Interviewer: The target is a cupin domain-containing protein from Pseudomonadota.

Target sequence: MLRAMFITGIFVSAAIASGTAAAHDPVTWNETVYEVLLDGETTSGQISIFYSETEKPSGPPLHVHDDATETFYVLKGKTKFVVEGKDVIVEEGGVAFVPKGAAHTYRVLDPKGGQQLTILAPAGFEHFFARMAAEGLKIPQDMERINEVAKEFKIRFVGPPLPADE

Starting minibinder: MSDVFVVQNDPELDRQLESAIERIRREMRRNPDLSLADRARIALGLVKPLRPYLREQGIMTDDEIEDLIREARRAARARR

Computed backbone of the complex, before any changes:
């Protein structure tokens, strides 16, 4: 009797995590607002596009997408990108291009933050941020769980974020 | 060497992207659970201005871009 009720509770939790927020609702994770503008379902997996915004300098940890390219279009806020150890400063209207499997990160340098479009090809991980927000996962406190979820999205975190003074 | 690069000096693309983003946000506010037809219209609004860039940079092939545009047009017509 107790085992059946436990199993039922697990399924309800999974359904809530997957169905509570619409795919395009903005979410906040790691001090950044993410908004899926074009999800992979619409493009048969060919691309997805999401928007991101921060109100202060910030950036993700160094990471790899094992099977996707990323293109960052900087809408606002000068941003430092580091791709395979090479860094470049990208101004508004500029593009940073990350090949599949390349270790990369970025840091928005503008004191007022920044805005970006990110194009994924192929689609696959555009809903990662909603999953992070739904589980309330925080860097660095929850990195073990973050890494477990990241595997589902073919993301590997391989180093720290860029420091604030660089 | 990795393919990190900077493309600048396209103010028309910037204007088109800003317009597309604002239209998408307006649609999302009106319908939080966007239909396939609404998503298809969004796809046209983002992909069409990016089309030359997606092709030139090798992000999507010409065939993939054409298929996406064709599929989005079909879906958009269906909602009438």
């Amino acid at each position: 009797m107790l085992r059946a009720m436990f199993i039922t509770g697990i399924f309800v939790s999974a359904a809530i995590a997957s169905g509570t927020a619409a795919a395009h609702d903005p979410v906040t994770w790691n001090e950044t607002v993410y908004e899926v503008l074009l999800d992979g379902e619409t493009t048969s997996g060919q691309i997805s596009i999401f928007y991101s915004e921060t109100e202060k300098p910030s950036g993700p940890p160094l990471h790899v997408h094992d099977d996707a390219t990323e293109t960052f279009y900087v809408l606002k806020g000068k941003t430092k990108f580091v791709v395979e150890g090479k860094d470049v400063i990208v101004e508004e209207g500029g593009v940073a291009f990350v090949p599949k499997g390349a270790a990369h990160t970025y840091r928005v340098l503008d004191p007022k933050g920044g805005q970006q479009l990110t194009i994924l090809a192929p689609a696959g991980f555009e809903h990662f941020f909603a999953r992070m927000a739904a589980e309330g996962l925080k860097i660095p406190q929850d990195m073990e769980r973050i890494n477990e979820v990241a595997k589902e999205f073919k993301i590997r975190f391989v180093g720290p974020p860029l420091p604030a003074d660089e | 060497m990795s393919d990190v690069f900077v493309v600048q000096n396209d103010p028309e693309l910037d204007r088109q992207l800003e317009s597309a983003i604002e239209r998408i946000r307006r649609e999302m506010r009106r319908n939080p659970d966007l239909s396939l037809a609404d998503r298809a219209r969004i796809a046209l609004g983002l992909v069409k201005p990016l089309r030359p860039y997606l092709r030139e940079q090798g992000i999507m092939t010409d065939d993939e871009i054409e298929d996406l545009i064709r599929e989005a047009r079909r879906a958009a017509r269906a909602r009438r």

Designer: All structures and binding outcomes here are computed predictions, not experimental measurements.

Interviewer: The first round tries D14→N in the binder's first helix. What happens?

Designer: It ranks better and is carried forward. Asparagine keeps aspartate's shape without its negative charge, and both lie against the target's Y73 and hydrogen-bond to it. Elsewhere, binder A40 meets target T42, while binder I21 leaves target L75 and binder R25 loses its hydrogen bond to target Y51. A small, neutral polar group may suit this spot, though the contacts don't settle why.

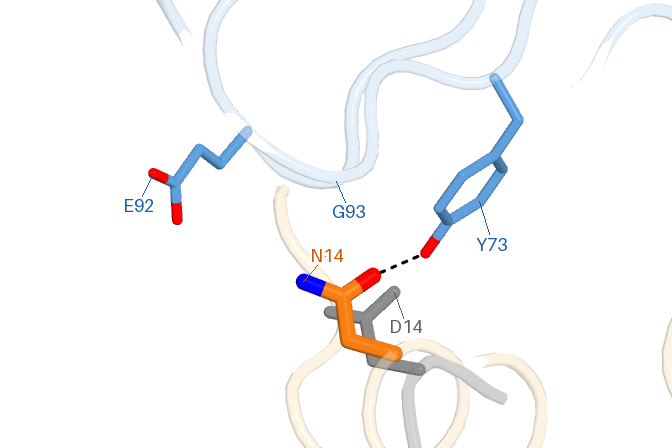
D14→N near target Y73, E92 and G93, with the old side chain gray, the new one orange and target residues blue. Only one of the repeated predictions is pictured each time, with dashes for its possible hydrogen bonds; a bond that most other predictions lack is treated as absent in the text.

Interviewer: What about Y53→Q, in the second helix?

Designer: That ranks far worse, so tyrosine stays. Its ring rests on the target's V95, whereas glutamine lies against target Y73 instead. Binder N14 loses its hold on that tyrosine, and binder I59 parts from target F97. I infer that a polar amide is a poor cover for this nonpolar patch and disturbs its neighbors.

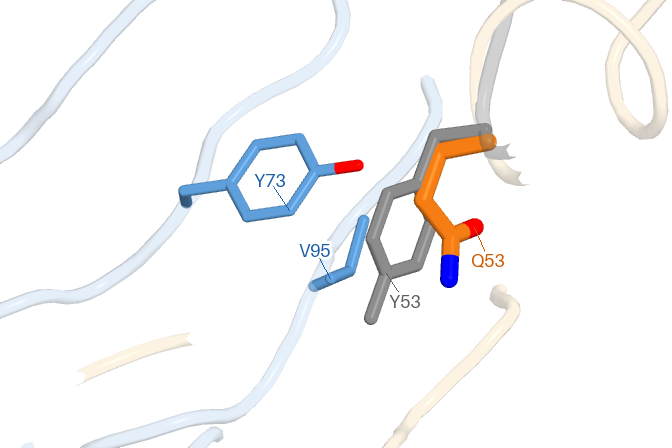
Y53→Q beside the target's Y73 and V95.

Interviewer: How does F5→L fare in the binder's opening loop?

Designer: It ranks about the same and isn't kept. Phenylalanine contacts the target's V95 and F97, while the smaller leucine only grazes V95. Binder V4 also shifts from target V83 to V88, so the loop may adjust enough to compensate.

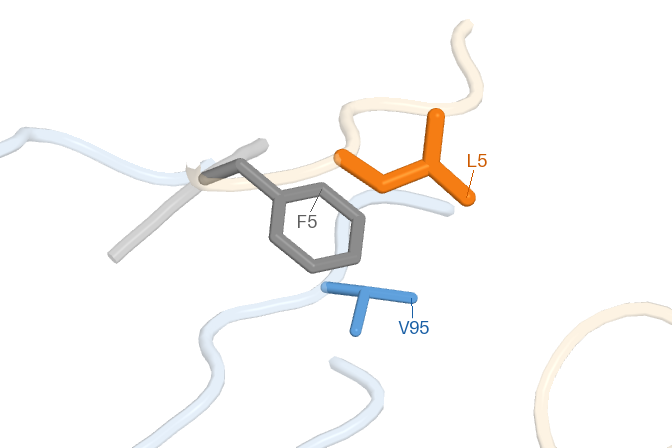
F5→L near target V95, with the old binder laid onto the new pose.

Interviewer: And E64→D, in the third helix?

Designer: The ranking hardly moves, and glutamate remains. Aspartate carries the same charge on a shorter side chain and sits against the target's Q46, which glutamate only brushes. Binder I59 and L68 lose contact with target F97 and I47, respectively, perhaps offsetting that closer fit.

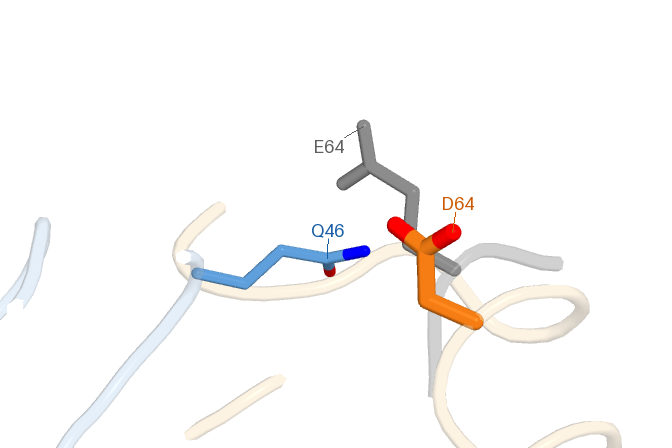
E64→D next to the target's Q46.

Interviewer: What does M60→Y do, in the loop between the second and third helices?

Designer: It ranks far worse than the best design so far. Methionine nestles against the target's I47, but with tyrosine the binder has no reliable predicted placement. A flexible, nonpolar chain may fit where a rigid ring with a hydroxyl cannot.

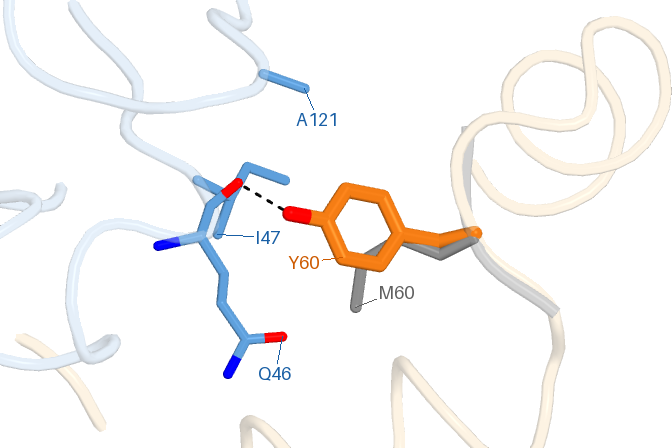
M60→Y with target Q46, I47 and A121.

Interviewer: Back in the opening loop, what comes of V7→L?

Designer: There is no real change in rank, so valine is retained. Both side chains touch the target's V95, and binder L36 loses its contact with target T42. Leucine's extra carbon seems to add nothing to a hydrophobic contact that valine already makes.

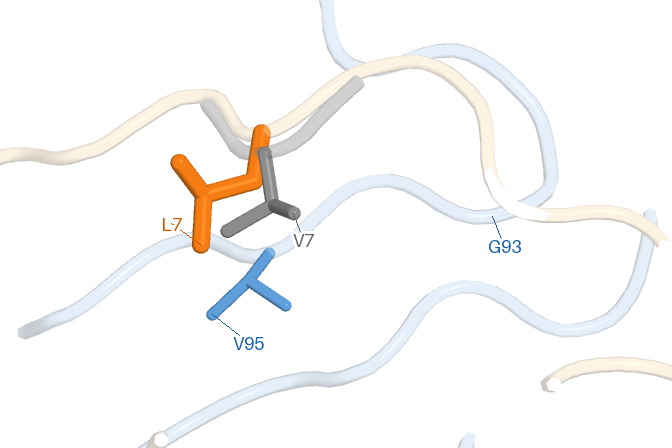
V7→L alongside the target's G93 and V95.

Interviewer: How about L54→K, in the second helix?

Designer: This mutation ranks far worse and is dropped. Leucine makes a hydrophobic contact with the target's I119, and the lysine variant cannot be placed with confidence. The likely cost is putting a charge against a nonpolar surface, where it would give up water with little in return.

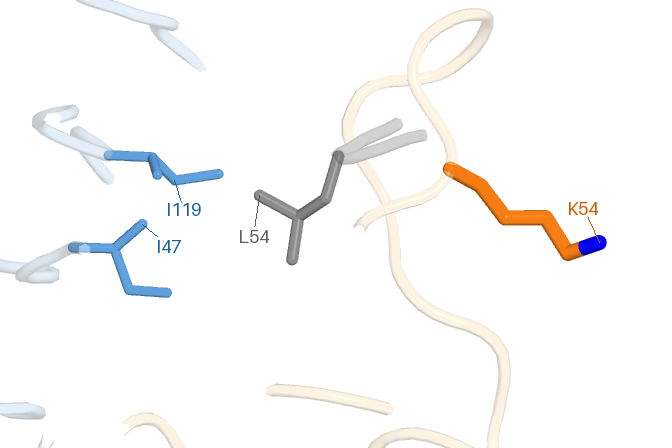
L54→K near target I47 and I119, with the variant laid onto the earlier design's pose.

Interviewer: What happens with L17→W, in the first helix?

Designer: It also ranks far worse. Leucine fits against Y73 and L117 on the target's strands, while tryptophan leaves the modelled complex uncertain. Both residues are hydrophobic, so size and shape are the probable trouble: the double ring may need more room than this site offers.

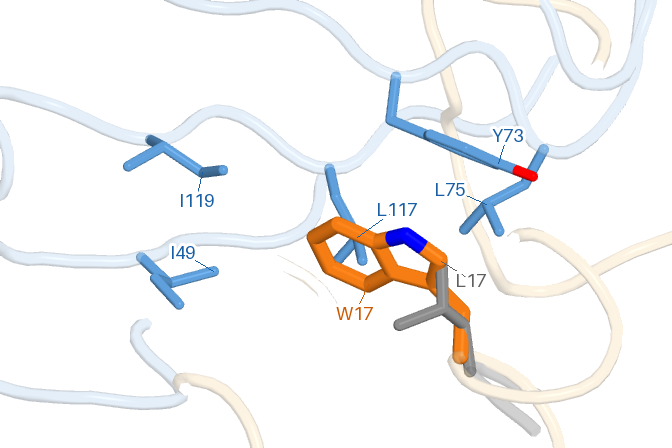
L17→W among target I49, Y73, L75, L117 and I119, with the variant laid onto the earlier design's pose.

Interviewer: And I24→S, farther along that helix?

Designer: Serine ranks far worse, so isoleucine stays. Isoleucine only skims the target's L37, yet without it no dependable binding arrangement emerges. So light a contact doesn't explain the drop. Small, polar serine might destabilize the binder's own helix or core, but that is conjecture.

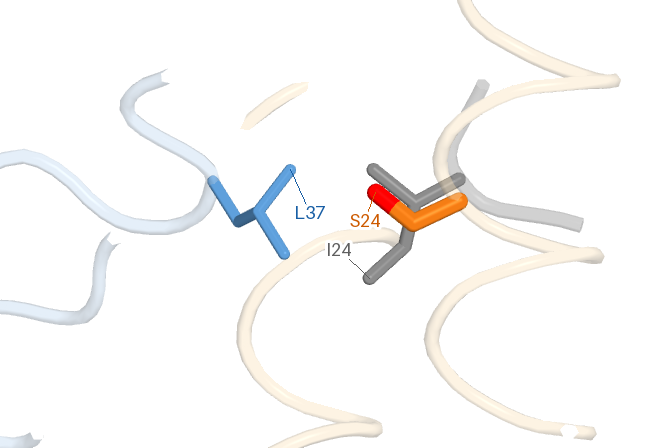
I24→S beside the target's L37.

Interviewer: Where does L50→A, in the second helix, come out?

Designer: It ranks far worse than the best design so far. Leucine reaches the target's I119, and the alanine variant has no convincing position on the target. Alanine suits helices well, so the likelier problem is that its lone methyl group leaves a hydrophobic space unfilled.

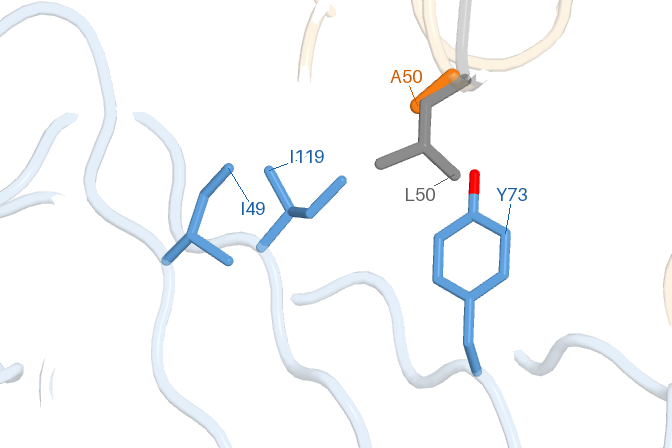
L50→A with target I49, Y73 and I119.

Interviewer: What about Q57→E, in the same helix?

Designer: That ranks worse and is set aside. Neither side chain keeps a consistent contact with the target, so the contacts offer no explanation. Since the shapes are similar, the added negative charge may be unwelcome here.

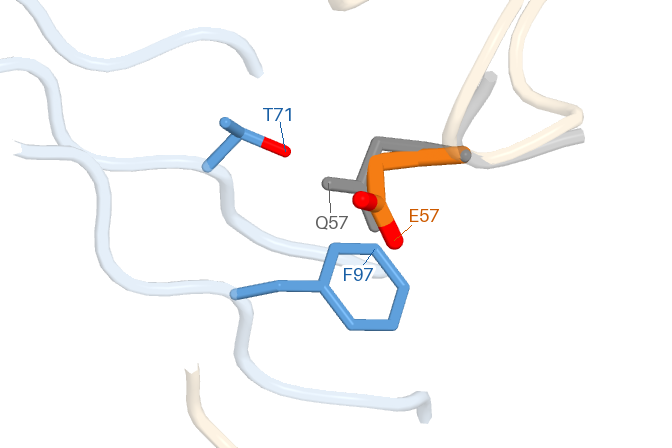
Q57→E with the target's T71 and F97.

Interviewer: This round tries Y53→L, also in the second helix. What is the result?

Designer: It ranks far better, and L53 joins N14 in the best design so far. Like tyrosine, leucine rests on the target's V95. Binder N14 gains a hydrogen bond to the backbone of target L75, binder R25 lies against target E35, and binder R39 forms a salt bridge with target D39. Binder L50, I59 and L68 lose their respective contacts with target I119, F97 and I47. Given glutamine's result, I infer that this position prefers a nonpolar side chain, and that a compact one lets the helices settle more favorably.

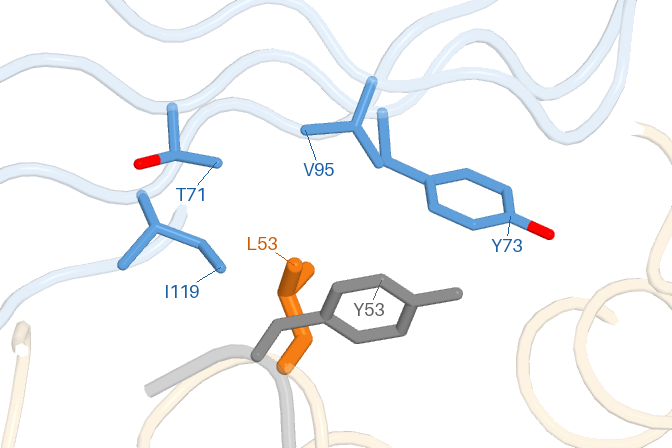
Y53→L amid target T71, Y73, V95 and I119.

Interviewer: On that design, how does N14→W do in the first helix?

Designer: Tryptophan ranks worse, so asparagine remains. The hydrogen bond to the backbone of target L75 survives, but the hydrogen bond and packing with target Y73 disappear. Binder L17 also separates from target L75 and L117. Gains elsewhere, including binder L50 meeting target I119, apparently don't compensate. This again suggests a preference for a small, neutral polar residue.

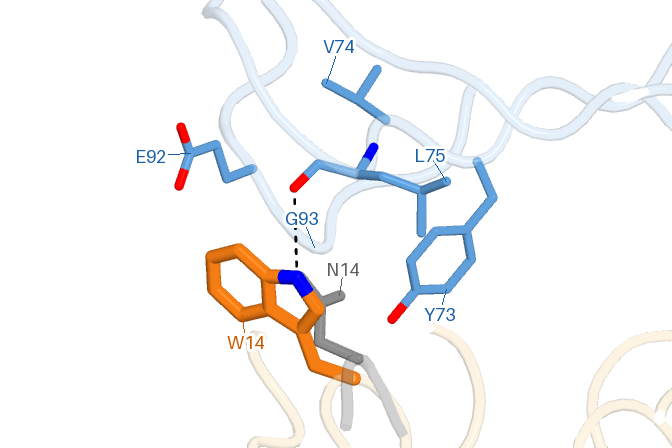
N14→W near the target's Y73, V74, L75, E92 and G93.

Interviewer: What does V7→F do in the opening loop?

Designer: It ranks about level and isn't adopted. Valine sits against the target's V95, while phenylalanine, despite its size, makes only glancing contact. With leucine also making no difference, this position seems tolerant of different hydrophobic side chains.

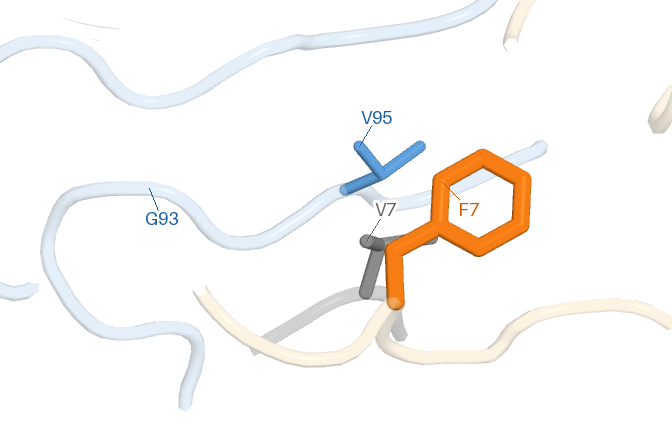
V7→F beside target G93 and V95.

Interviewer: And Q57→A, in the second helix?

Designer: The rank is essentially unchanged, and glutamine stays. In this design, either residue just brushes the target's F97. Binder E18 gains a salt bridge to target K76, while binder R39 trades its salt bridge with target D39 for a hydrogen bond to target H24. The amide looks dispensable, which fits the idea that glutamate's problem is its charge.

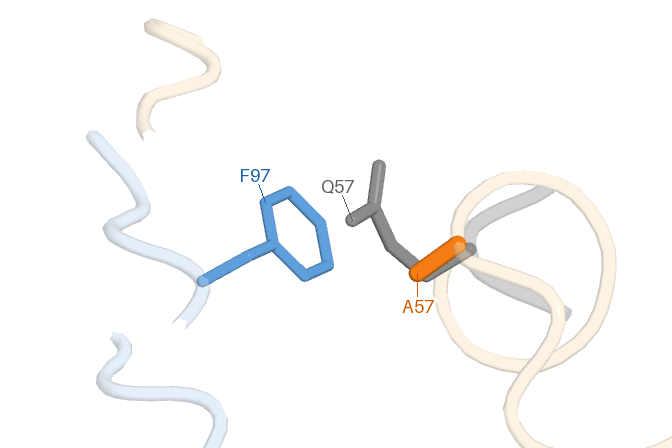
Q57→A next to the target's F97.

Interviewer: How does I21→G fare in the first helix?

Designer: It ranks far worse and is discarded. Isoleucine spans the target's L37 and L117, whereas glycine has no lasting contact. Binder N14 also loses its hydrogen bond to target Y73, and binder L17 leaves target L75, although new contacts appear elsewhere. Removing the side chain probably opens a hydrophobic gap, and glycine's flexibility may loosen the helix.

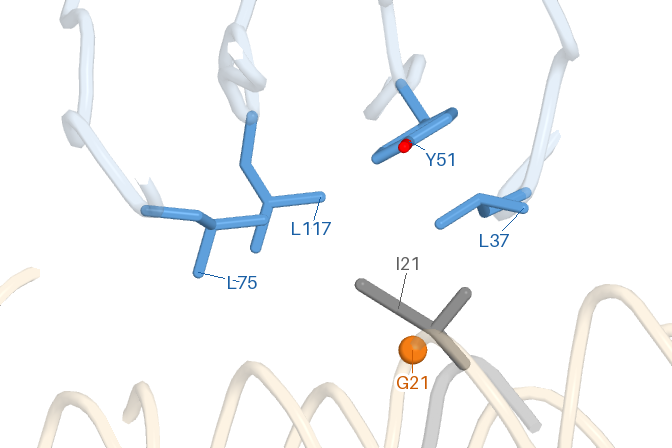
I21→G among target L37, Y51, L75 and L117.

Interviewer: What about D3→N, in the opening loop?

Designer: The two designs rank much alike, so aspartate is retained. Both residues scarcely reach the target's F97, suggesting that this charge matters little. Binder R39 loses its salt bridges to target D39 and E41 without evident cost.

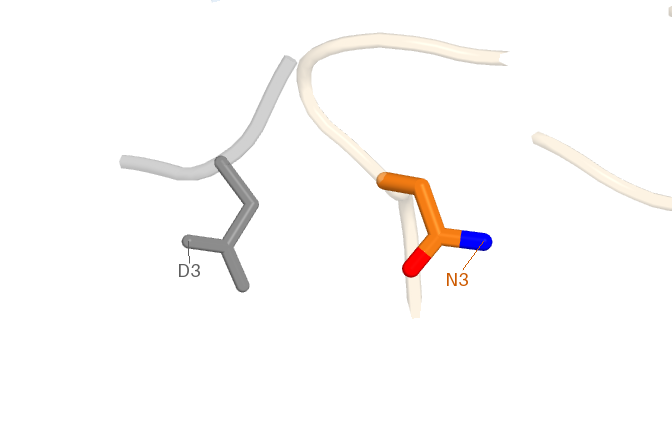
D3→N with the old binder laid onto the new pose and no target residue close enough to draw.

Interviewer: What comes of A43→R, in the second helix?

Designer: Arginine ranks better and is carried forward. Alanine touches the target's L38, while arginine reaches target H24 and hydrogen-bonds to the backbone of target L37. Binder L44 now meets target L38 and T42, and binder L50 regains target I119. Binder I24, R25 and M28 lose their respective contacts with target L37, Y51 and H24. Arginine's long stem and hydrogen-bonding tip may help anchor the second helix, though the surrounding shifts could contribute too.

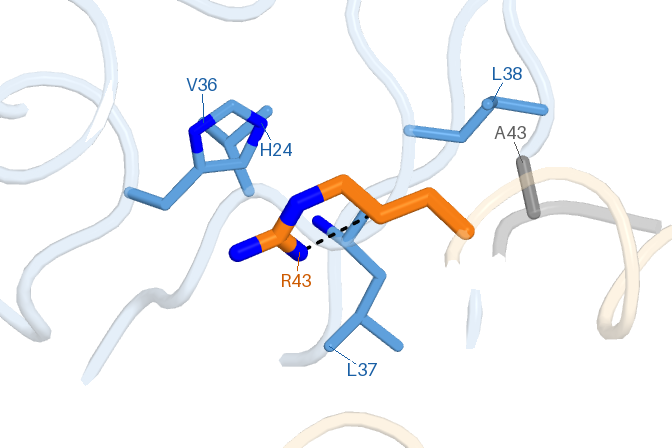
A43→R with the target's H24, V36, L37 and L38.

Interviewer: Which design is best overall?

Designer: The one combining D14→N, Y53→L and A43→R. It ranks far better than the start, and its interface is predicted with confidence.

Final sequence: MSDVFVVQNDPELNRQLESAIERIRREMRRNPDLSLADRARIRLGLVKPLRPLLREQGIMTDDEIEDLIREARRAARARR

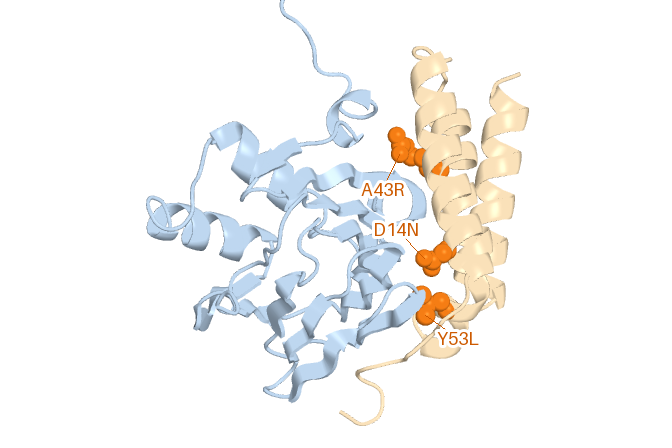
The whole final complex, with the target pale blue, the binder pale orange and side chains that differ from the start as orange spheres.

Interviewer: So what does this target want from a binder?

Designer: The predictions favor medium-sized hydrophobic side chains over the target's strands. Binder L17 and I21 together cover target L37, Y73, L75 and L117. Binder L50 and L54 meet target I119, binder L53 rests on target V95, and the binder's flexible M60 lies against target Q46 and I47.

Around that surface, they favor polar groups that reach the target's backbone: a small, neutral asparagine at binder position 14, which also engages target Y73, and a long arginine at 43. In the final model, binder V4 and V6 add backbone hydrogen bonds to target F97 and V95. Binder positions 3, 5, 7 and 64 tolerate the mutations tried without benefiting.

In the binder, the predictions argue against bulky rings at 14, 17 and 60, polar or charged replacements at 24, 53 and 54, a negative charge at 57, and cutting back the hydrophobic side chains at 21 and 50.